Side-chain swaps in a minibinder against a glycoside hydrolase family 57 protein

The starting design is a 72-residue minibinder that rests two helices, the loop between them and its C-terminal tail against the target, a glycoside hydrolase family 57 N-terminal domain-containing protein from Betaproteobacteria. All structures and binding effects here are model predictions, and experiments might show something different.

Target sequence: MCLMIGWYYHLPACASEFEVTTLVDESLQLLVDAHHDTRAKVSLAITGSLLAHIETHRPRFLTSLGDAIADAIVELVATTYHEVCPFLIPPRYLHRQITLDLKTKQRLFSIRPTAFWSGNLAWTPALPDILSELGLHTAIIDEAHLREAHQTQLWQWLRKDSMQLDTLLVDTLMSESLIHRTYRLNQSPDSALTLRILSSDLRRSLSFGTTGALHHAWDDAPLDAFITRLEETQSPTDTTCRFTGDDGDRINPVSITQYRRLLDALGPALACVSDPLENAREMTLDFLPAHAPGGSDFWQDPVAKAYGEILTELYRAADMGYVEEDDILPLQDVFPIFWKRIARTRWYYARAHDLLRNTERKPRI

Starting design: MSLKERFQELHERLIKVLIKYKRKTGSVNLEDADEDDEEEIELVEEIKELEKEEVDIMEQMEKEGEDVNDLL

Predicted starting complex, target first:
């Protein structure tokens, strides 16, 4: 059995020192220590902007992380420098976001990531060419994205595998038979991506197995449930590699004890998302469309619409030379849409309006 | 204590409750709270109260001509 576990970490640009130090002390450090101590492999996505905050407020953690990377226990994957929606981002800005993330990770750890994890698993068709140009050959996508985009093709593959189709079995077969396969995206002649599919069922089981039950008594029941779920999702005819992951703050002082027991039980079976898989069935995709968390409802959200409108104005101002492109990058962070806290949203729009107000007040020459 | 200092103390309290909420529920959305879980509902109510207090302070700062854009 092969399992790949990934954890994703990001904080908004306006995050306080308290938020950063709490995330490190009560999540990141616990996670890295658990994997390093047990020698169980893990893949981590930490945005470059968060790494910059950590460099300021918890530089000793970067030494711990660097040691685990050097020992090949932790694979640090690429992200965008800020957490963005790639389909709201012109390709040149998206390329710049990923380049800055790679430069940050090279500077801090002397590494070159080969896998990519987009925040919220959001996607744009521009990504494959950008990732190929930047030497990123593996990407993570959500199983919901795969199902949305390729439901008919996935049905045809199930029939070719000689599975008997029953309408009651479709969702189960999609989870157990196809989601745990390796996908190759051949969207252009000069770029190809290995895709790792993040399993929603395993994510739910991992969250249950690591958060523990109520505090009255602890036993191995949550861990046993997760192991049972791994066995239930295993195809009898497949090379079994499963990928799952979540926001890393699910690893915290309450959950770390059960998480360490999981690592002790599964350590030899753990792999990083970039690790090659022997005898894995490979499925081929020719195209992967844009994906938004929440699907088409994302664009009907008035908050998302206002966010997109202000970005459009910033891009126009940059095209006219009134705003520096690098000053826009922090404002591509999606926290106003997904975190929806009044003070953070006000911080965001104050910065955006300051940039736009300066263009309106420039003297004529 | 200035309005800005009062806001900053209030914001830190809000962040502490938001961290507890996210750890408990796995979500940043207050609508994802389980209506049958008293702890989750209490966290949601505390978050709403603290955020209302933040808004009240920001409105008072605006009335007094203070800059609310430099709070975080």
């Amino acid at each position: 059995m092969c399992l790949m576990i990934g954890w994703y970490y990001h904080l908004p640009a306006c995050a306080s020192e308290f938020e950063v130090t709490t995330l490190v002390d009560e999540s990141l450090q616990l996670l890295v220590d658990a994997h390093h101590d047990t020698r169980a492999k893990v893949s981590l996505a930490i945005t470059g902007s968060l790494l910059a905050h950590i460099e300021t407020h918890r530089p000793r953690f970067l030494t711990s992380l660097g040691d685990a990377i050097a020992d090949a226990i932790v694979e640090l994957v690429a992200t965008t420098y800020h957490e963005v929606c790639p389909f709201l981002i012109p390709p040149r800005y998206l390329h710049r976001q990923i380049t800055l993330d790679l430069k940050t990770k090279q500077r801090l750890f002397s590494i070159r990531p080969t896998a990519f994890w987009s925040g919220n698993l959001a996607w744009t068709p521009a990504l494959p060419d950008i990732l190929s140009e930047l030497g990123l050959h593996t990407a993570i996508i959500d199983e919901a994205h795969l199902r949305e985009a390729h439901q008919t093709q996935l049905w045809q593959w199930l029939r070719k595998d000689s599975m008997q189709l029953d309408t009651l079995l479709v969702d189960t077969l999609m989870s157990e038979s196809l989601i745990h396969r390796t996908y190759r995206l051949n969207q252009s002649p000069d770029s190809a991506l290995t895709l790792r599919i993040l399993s929603s069922d395993l994510r739910r089981s991992l969250s249950f197995g690591t958060t523990g039950a109520l505090h009255h008594a602890w036993d191995d029941a949550p861990l046993d449930a997760f192991i049972t779920r791994l066995e239930e999702t295993q195809s009898p005819t497949d090379t079994t590699c499963r990928f799952t992951g979540d926001d890393g703050d699910r690893i915290n002082p309450v959950s770390i004890t059960q998480y360490r027991r999981l690592l002790d039980a599964l350590g030899p079976a753990l792999a990083c998302v970039s690790d090659p898989l022997e005898n894995a069935r490979e499925m081929t995709l020719d195209f992967l469309p844009a994906h938004a968390p929440g699907g088409s409802d994302f664009w009907q959200d008035p908050v998302a619409k206002a966010y997109g409108e202000i970005l459009t104005e910033l891009y126009r101002a940059a095209d006219m030379g009134y705003v520096e492109e690098d000053d826009i990058l922090p404002l591509q962070d999606v926290f106003p849409i997904f975190w929806k806290r009044i003070a953070r949203t006000r911080w965001y729009y104050a910065r955006a309006h300051d940039l736009l107000r300066n263009t309106e007040r420039k003297p004529r020459i | 204590m200035s309005l800005k200092e009062r806001f900053q103390e209030l914001h830190e309290r809000l962040i502490k409750v938001l961290i507890k909420y996210k750890r408990k529920t796995g979500s940043v959305n207050l609508e994802d709270a389980d209506e049958d879980d008293e702890e989750e509902i209490e966290l949601v109510e505390e978050i709403k109260e603290l955020e209302k207090e933040e808004v009240d302070i920001m409105e008072q700062m605006e009335k007094e001509g203070e800059d609310v854009n430099d709070l975080l």

The binder's first helix gathers E12, I15 and K16 around target F18, while its K22 forms salt bridges with target D247 and D249, and its R23 with target E26. Binder V28, in the loop, leans on target W339. The second helix pairs E51 with target R341 and E62 with target R346, with binder V55 and M58 making nonpolar contacts in between. In the tail, N69 touches target A350, and L72 lies among target C14, A343, R344 and W347.

The binder is first altered by R23→W, in helix 1, and its predicted grip on the target loosens. The tryptophan keeps contact with target N252 and reaches L214, P253 and V254, and the backbone of binder G26 gains a hydrogen bond to target R250. The salt bridge with target E26 is lost, however, and the new nonpolar contacts apparently do not repay it. The starting design remains the current lead.

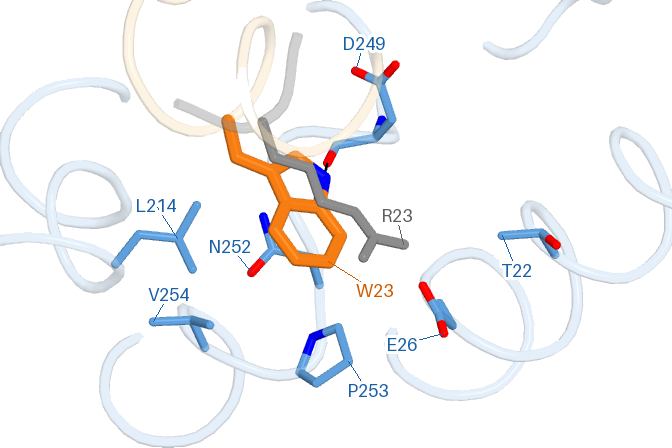
R23→W near target E26, L214, N252, P253 and V254, with the old side chain in gray, the new one in orange and target residues in blue. These views use one predicted model apiece and draw its polar contacts as dashes; the text counts only contacts that most of the models share.

Mutant I15→T/L72→Y shows a predicted gain in affinity. In helix 1, the smaller threonine still meets target F18 but no longer E19. At the C-terminus, the tyrosine keeps target C14, R344 and W347, plausible neighbors for an aromatic ring, and gives up A343. The binder also shifts on the target: its H11 gains a hydrogen bond to target S16 and contact with E19, its G26 backbone bonds to target R250, and its E51 loses a hydrogen bond to the backbone of target I342. Neither swap can be credited alone, and both are carried forward in the current lead.

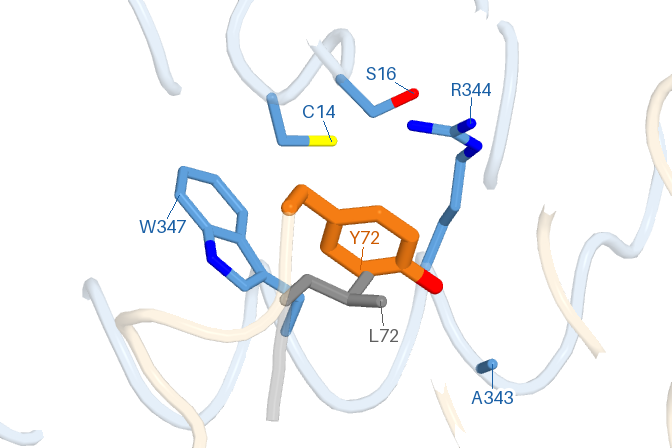
L72→Y with target C14, S16, A343, R344 and W347.

With E51→L, in helix 2, the binder is predicted to bind far less tightly. The glutamate lies against target R341 and forms a salt bridge with it, whereas the leucine only grazes it. Binder E54 picks up a bridge to that arginine, but the loop loses contacts with target R250 and W339. An acid at position 51 seems to anchor this region in a way its neighbor cannot.

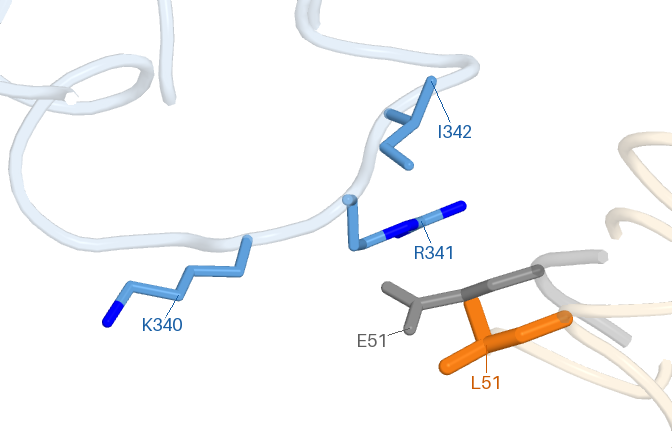
E51→L with target K340, R341 and I342.

The swap V55→R, a turn further along helix 2, weakens the modelled grip. Valine sits against target I342, A343 and R346, while arginine merely brushes A343, and the loop's contacts with target R250 and W339 again disappear. A positive charge is probably ill suited to a partly nonpolar site bordered by target R346.

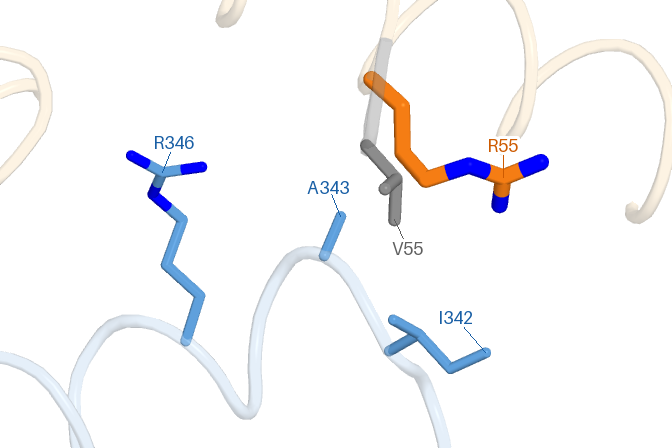
V55→R with target I342, A343 and R346.

Mutant Y72→R registers a large loss in computed affinity. The arginine leaves the site formed by target C14, R344 and W347, instead touching target S16 and hydrogen bonding to the backbone of A15. Contacts with target R250, W339 and I342 are lost elsewhere. Both leucine and tyrosine occupy the site, which suggests that it suits a bulky uncharged side chain, and target R344 may repel another arginine.

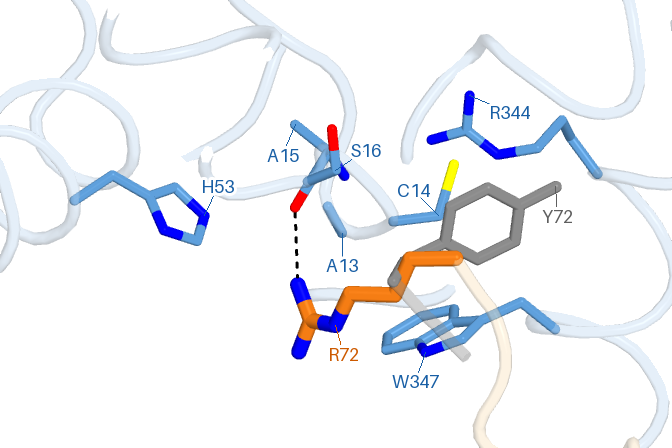
Y72→R with target C14, A15, S16, R344 and W347.

With L30→D, in the loop, the binder is expected to hold the target less tightly. The leucine has only a marginal contact with target R341, and the aspartate turns this into a salt bridge. Yet binder G26, N29 and V55 lose their contacts with target R250, W339 and A343, respectively. The added pair may be worth little because that arginine already has a partner in binder E51, and it appears to unsettle the loop.

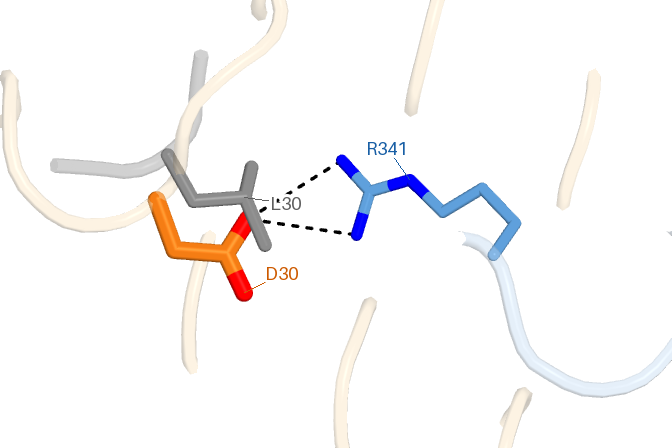
L30→D with target R341.

Altering helix 2 by E59→W loosens the predicted grip greatly. In the current lead, E59 lies along target R346 and forms a salt bridge with it. The tryptophan finds no lasting partner, and binder N69 also loses its hydrogen bond to the backbone of target R351. The likely cost is that a charge pair is removed and the large ring contributes nothing in its place.

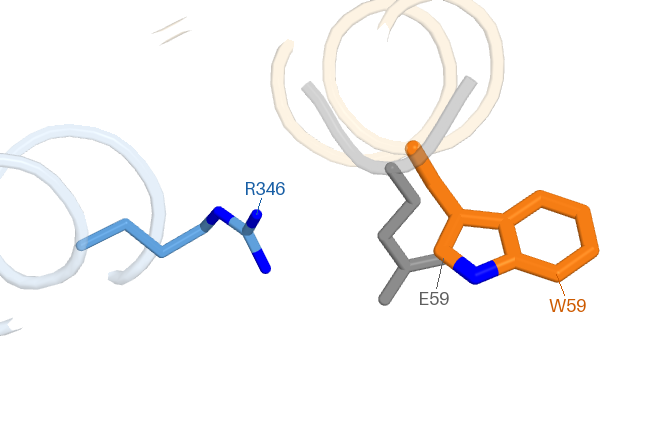
E59→W with target R346.

Mutant E62→D, also in helix 2, gives a loss in predicted affinity. The aspartate still bridges to target R346, but binder E59 loses its hold on that arginine, and binder V55 parts from target A343. The shorter acid may draw the arginine into a position where it can no longer be shared, so conserving charge need not conserve the surrounding contacts.

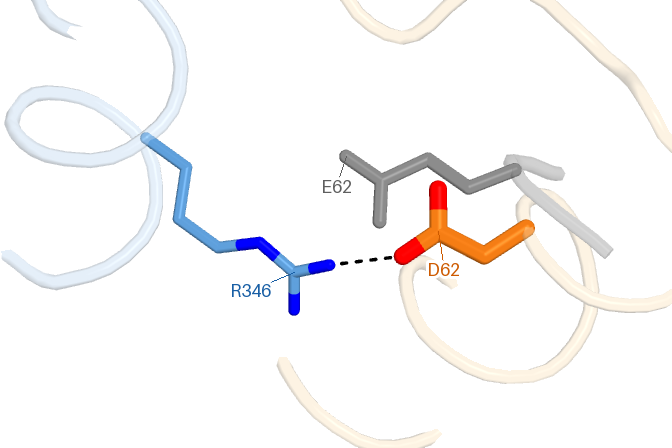
E62→D with target R346.

With M58→F, the modelled binder holds the target about as tightly as before. This helix 2 methionine touches target A343 and R346, and the phenylalanine touches R346 and W347, while binder N69 loses its bond to the backbone of target R351. One set of nonpolar contacts seems to stand in for another. The current lead keeps methionine.

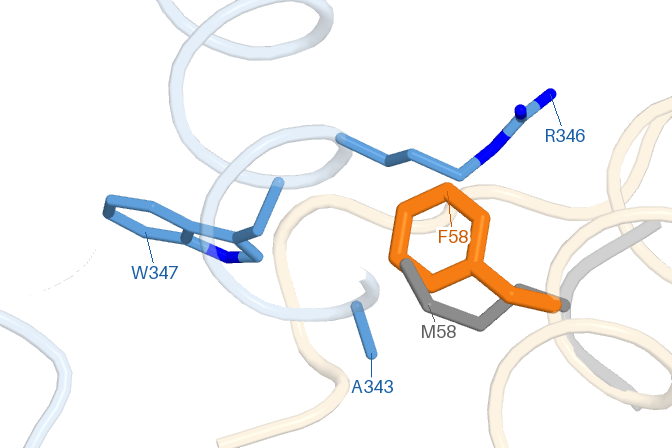
M58→F with target A343, R346 and W347.

The binder is altered in both helices by E12→Y/E62→Q, and its computed grip slackens. Tyrosine rests on target F18 as the glutamate does, while glutamine gives up the salt bridge to target R346 and scarcely reaches it. The lost charge pair is the visible explanation, although the effects of the two swaps are not separated.

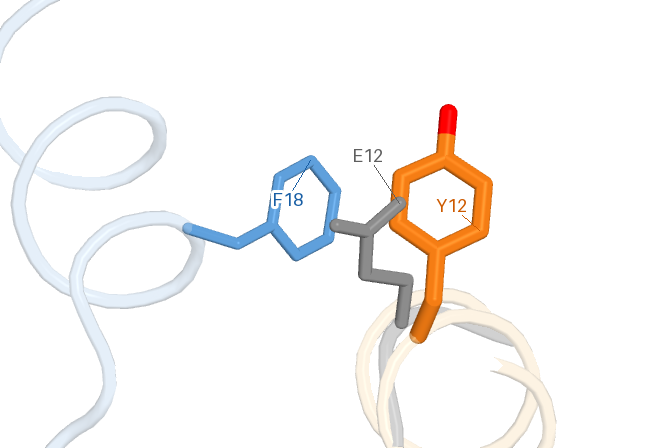
E12→Y with target F18.

Mutant E12→G/V28→I shows a large drop in predicted affinity. Glycine has no side chain and nearly loses touch with target F18, while isoleucine preserves the loop's contact with target W339. Glycine could also destabilize helix 1, but a cost from the bulkier loop residue cannot be excluded.

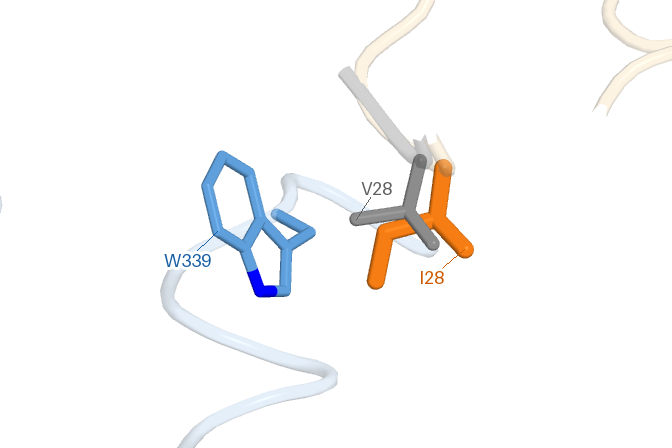
V28→I with target W339.

With K16→Y, in helix 1, the binder is predicted to bind much less tightly. Both side chains lie against target F18, and elsewhere binder E59 packs less closely with target R346. These contacts do not explain so large a loss.

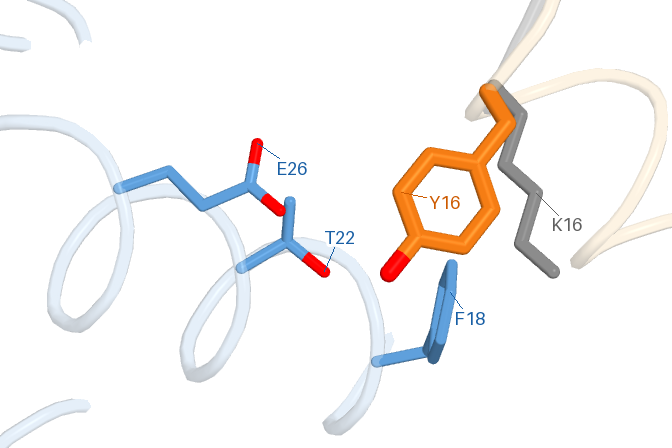
K16→Y with target F18, T22 and E26.

The tail is altered by N69→L, and the predicted grip tightens. The asparagine touches target R351 and hydrogen bonds to its backbone and to target D354. Leucine gives up those bonds but nestles against target W347, A350, R351 and D354, keeping the bond from its own backbone to W347. Binder Y72 gains a hydrogen bond to the backbone of target R344, and binder D67 no longer sits close to the like-charged target D354. Broader nonpolar contact and less repulsion probably outweigh hydrogen bonds for which water competes. The swap joins I15→T/L72→Y in the current lead.

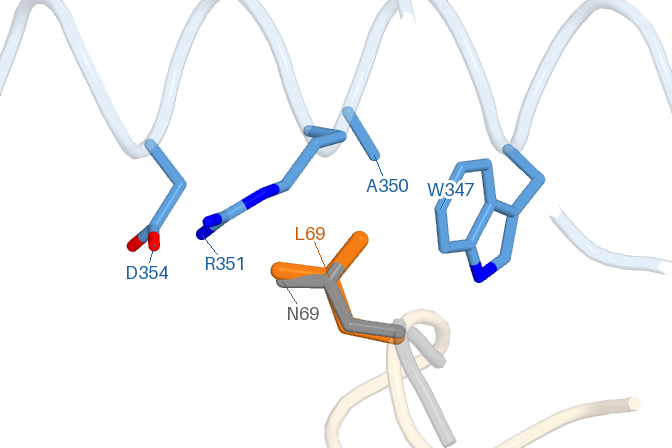
N69→L with target W347, A350, R351 and D354.

Mutant V55→M shows essentially no change in computed affinity. Valine now touches only target I342, and methionine extends to A343 and R346 as well, without evident benefit. Set beside the arginine result, this suggests that the site tolerates a longer side chain if it is nonpolar. Valine is retained.

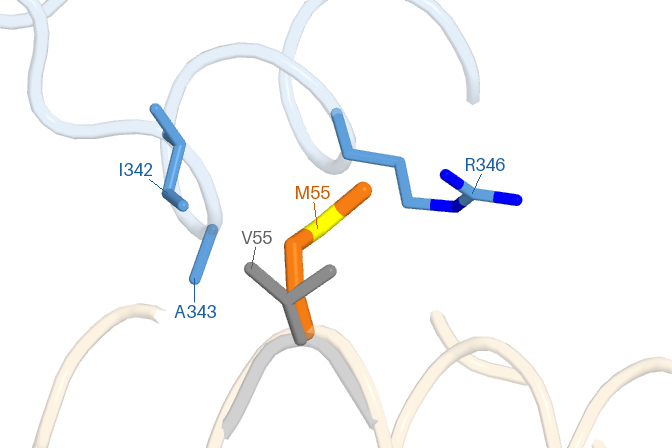
V55→M with target I342, A343 and R346.

With E12→D/N29→D, the binder is expected to bind less tightly. D12 still meets target F18, and loop position 29 has no stable target contact before or after the swap. Binder H11 leaves target S16 and hydrogen bonds to target E19 and R344 instead. That rearrangement may be the cost, but it cannot be assigned to either swap.

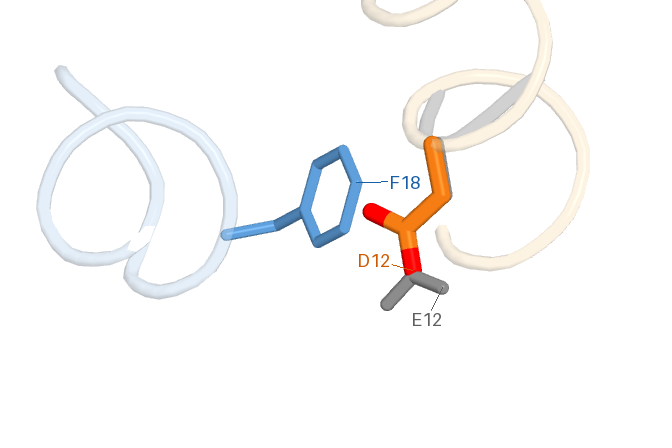
E12→D with target F18.

The single swap E12→V leaves the modelled grip about as it was. Valine takes over the contact with target F18, which implies that this position does not need a negative charge. The current lead keeps glutamate.

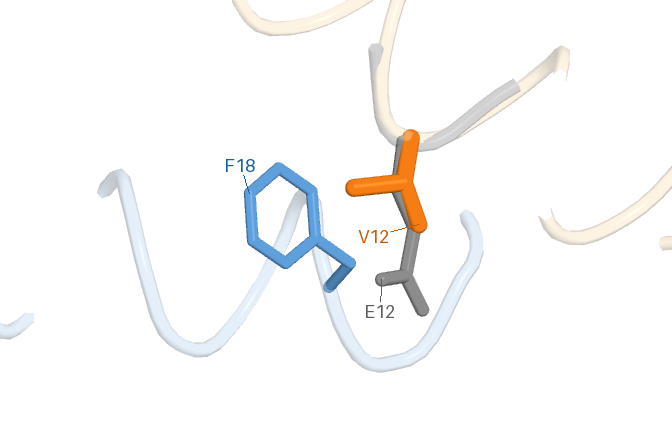
E12→V with target F18.

Mutant F7→I/E12→W, with both swaps in helix 1, shows a large loss in predicted affinity. Position 7 makes no persistent target contact in either form, and the tryptophan lies against target F18. Around it, binder H11 moves from target S16 and E19 onto F18, while binder K16 loses that ring. New contacts from binder T15 to target E19 and from binder E54 to target R344 do not compensate. The tryptophan may crowd its neighbors, or replacing F7 may disturb the binder's own packing.

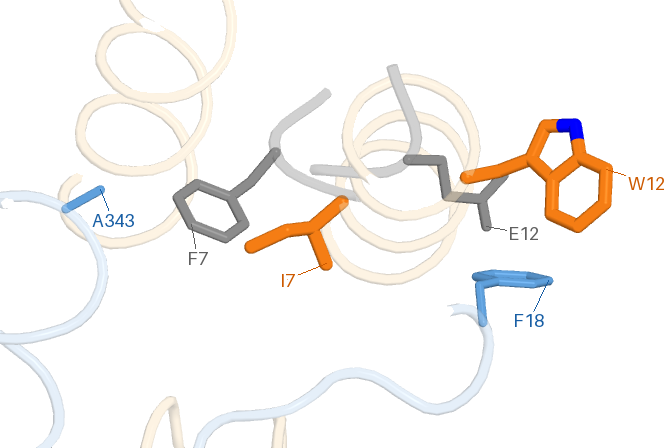
F7→I/E12→W with target F18 and A343.

The best design overall is I15→T/N69→L/L72→Y. It is predicted to bind more tightly than the starting design, and its interface is modelled with confidence.

Final design: MSLKERFQELHERLTKVLIKYKRKTGSVNLEDADEDDEEEIELVEEIKELEKEEVDIMEQMEKEGEDVLDLY

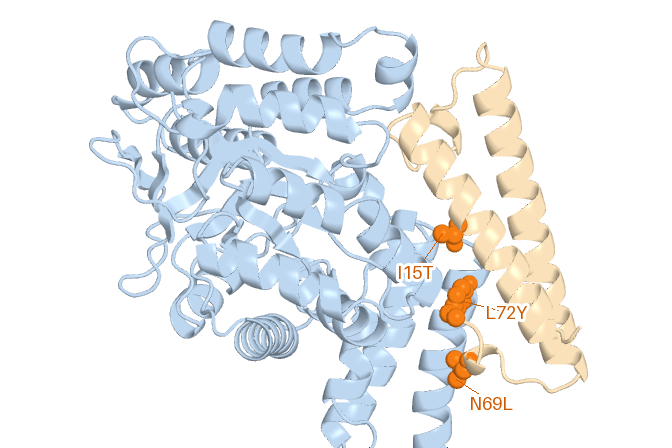
The final complex, with the target in pale blue, the binder in pale orange and the side chains that differ from the start as orange spheres.

Against this target, the predictions favor a binder that matches two oppositely charged regions. Helix 2 should offer glutamates, at 51 for target R341 and at 59 for target R346. Glutamate is also preferred to aspartate at 62, although its salt bridge is not among the final design's contacts. Helix 1 should keep R23 for target E26, and its K22, which no mutant tests, pairs with target D247 and D249. In the tail, the predictions favor bulky uncharged side chains around target W347: leucine at 69 and tyrosine at 72, the latter introduced together with T15. Binder positions 12, 15 and 16 surround target F18, with binder H11 bonded to target S16 nearby, and the loop's G26 and V28 hold target R250 and W339.

Predicted binding tolerates valine at 12, methionine at 55 and phenylalanine at 58, without improving. It falls with arginine at 55 or 72, aspartate at 30, tyrosine at 16, and hydrophobic replacements for the salt-bridging residues at 23, 51 and 59. Glycine, aspartate and large aromatics at 12 call for caution, though each appears only alongside a second swap.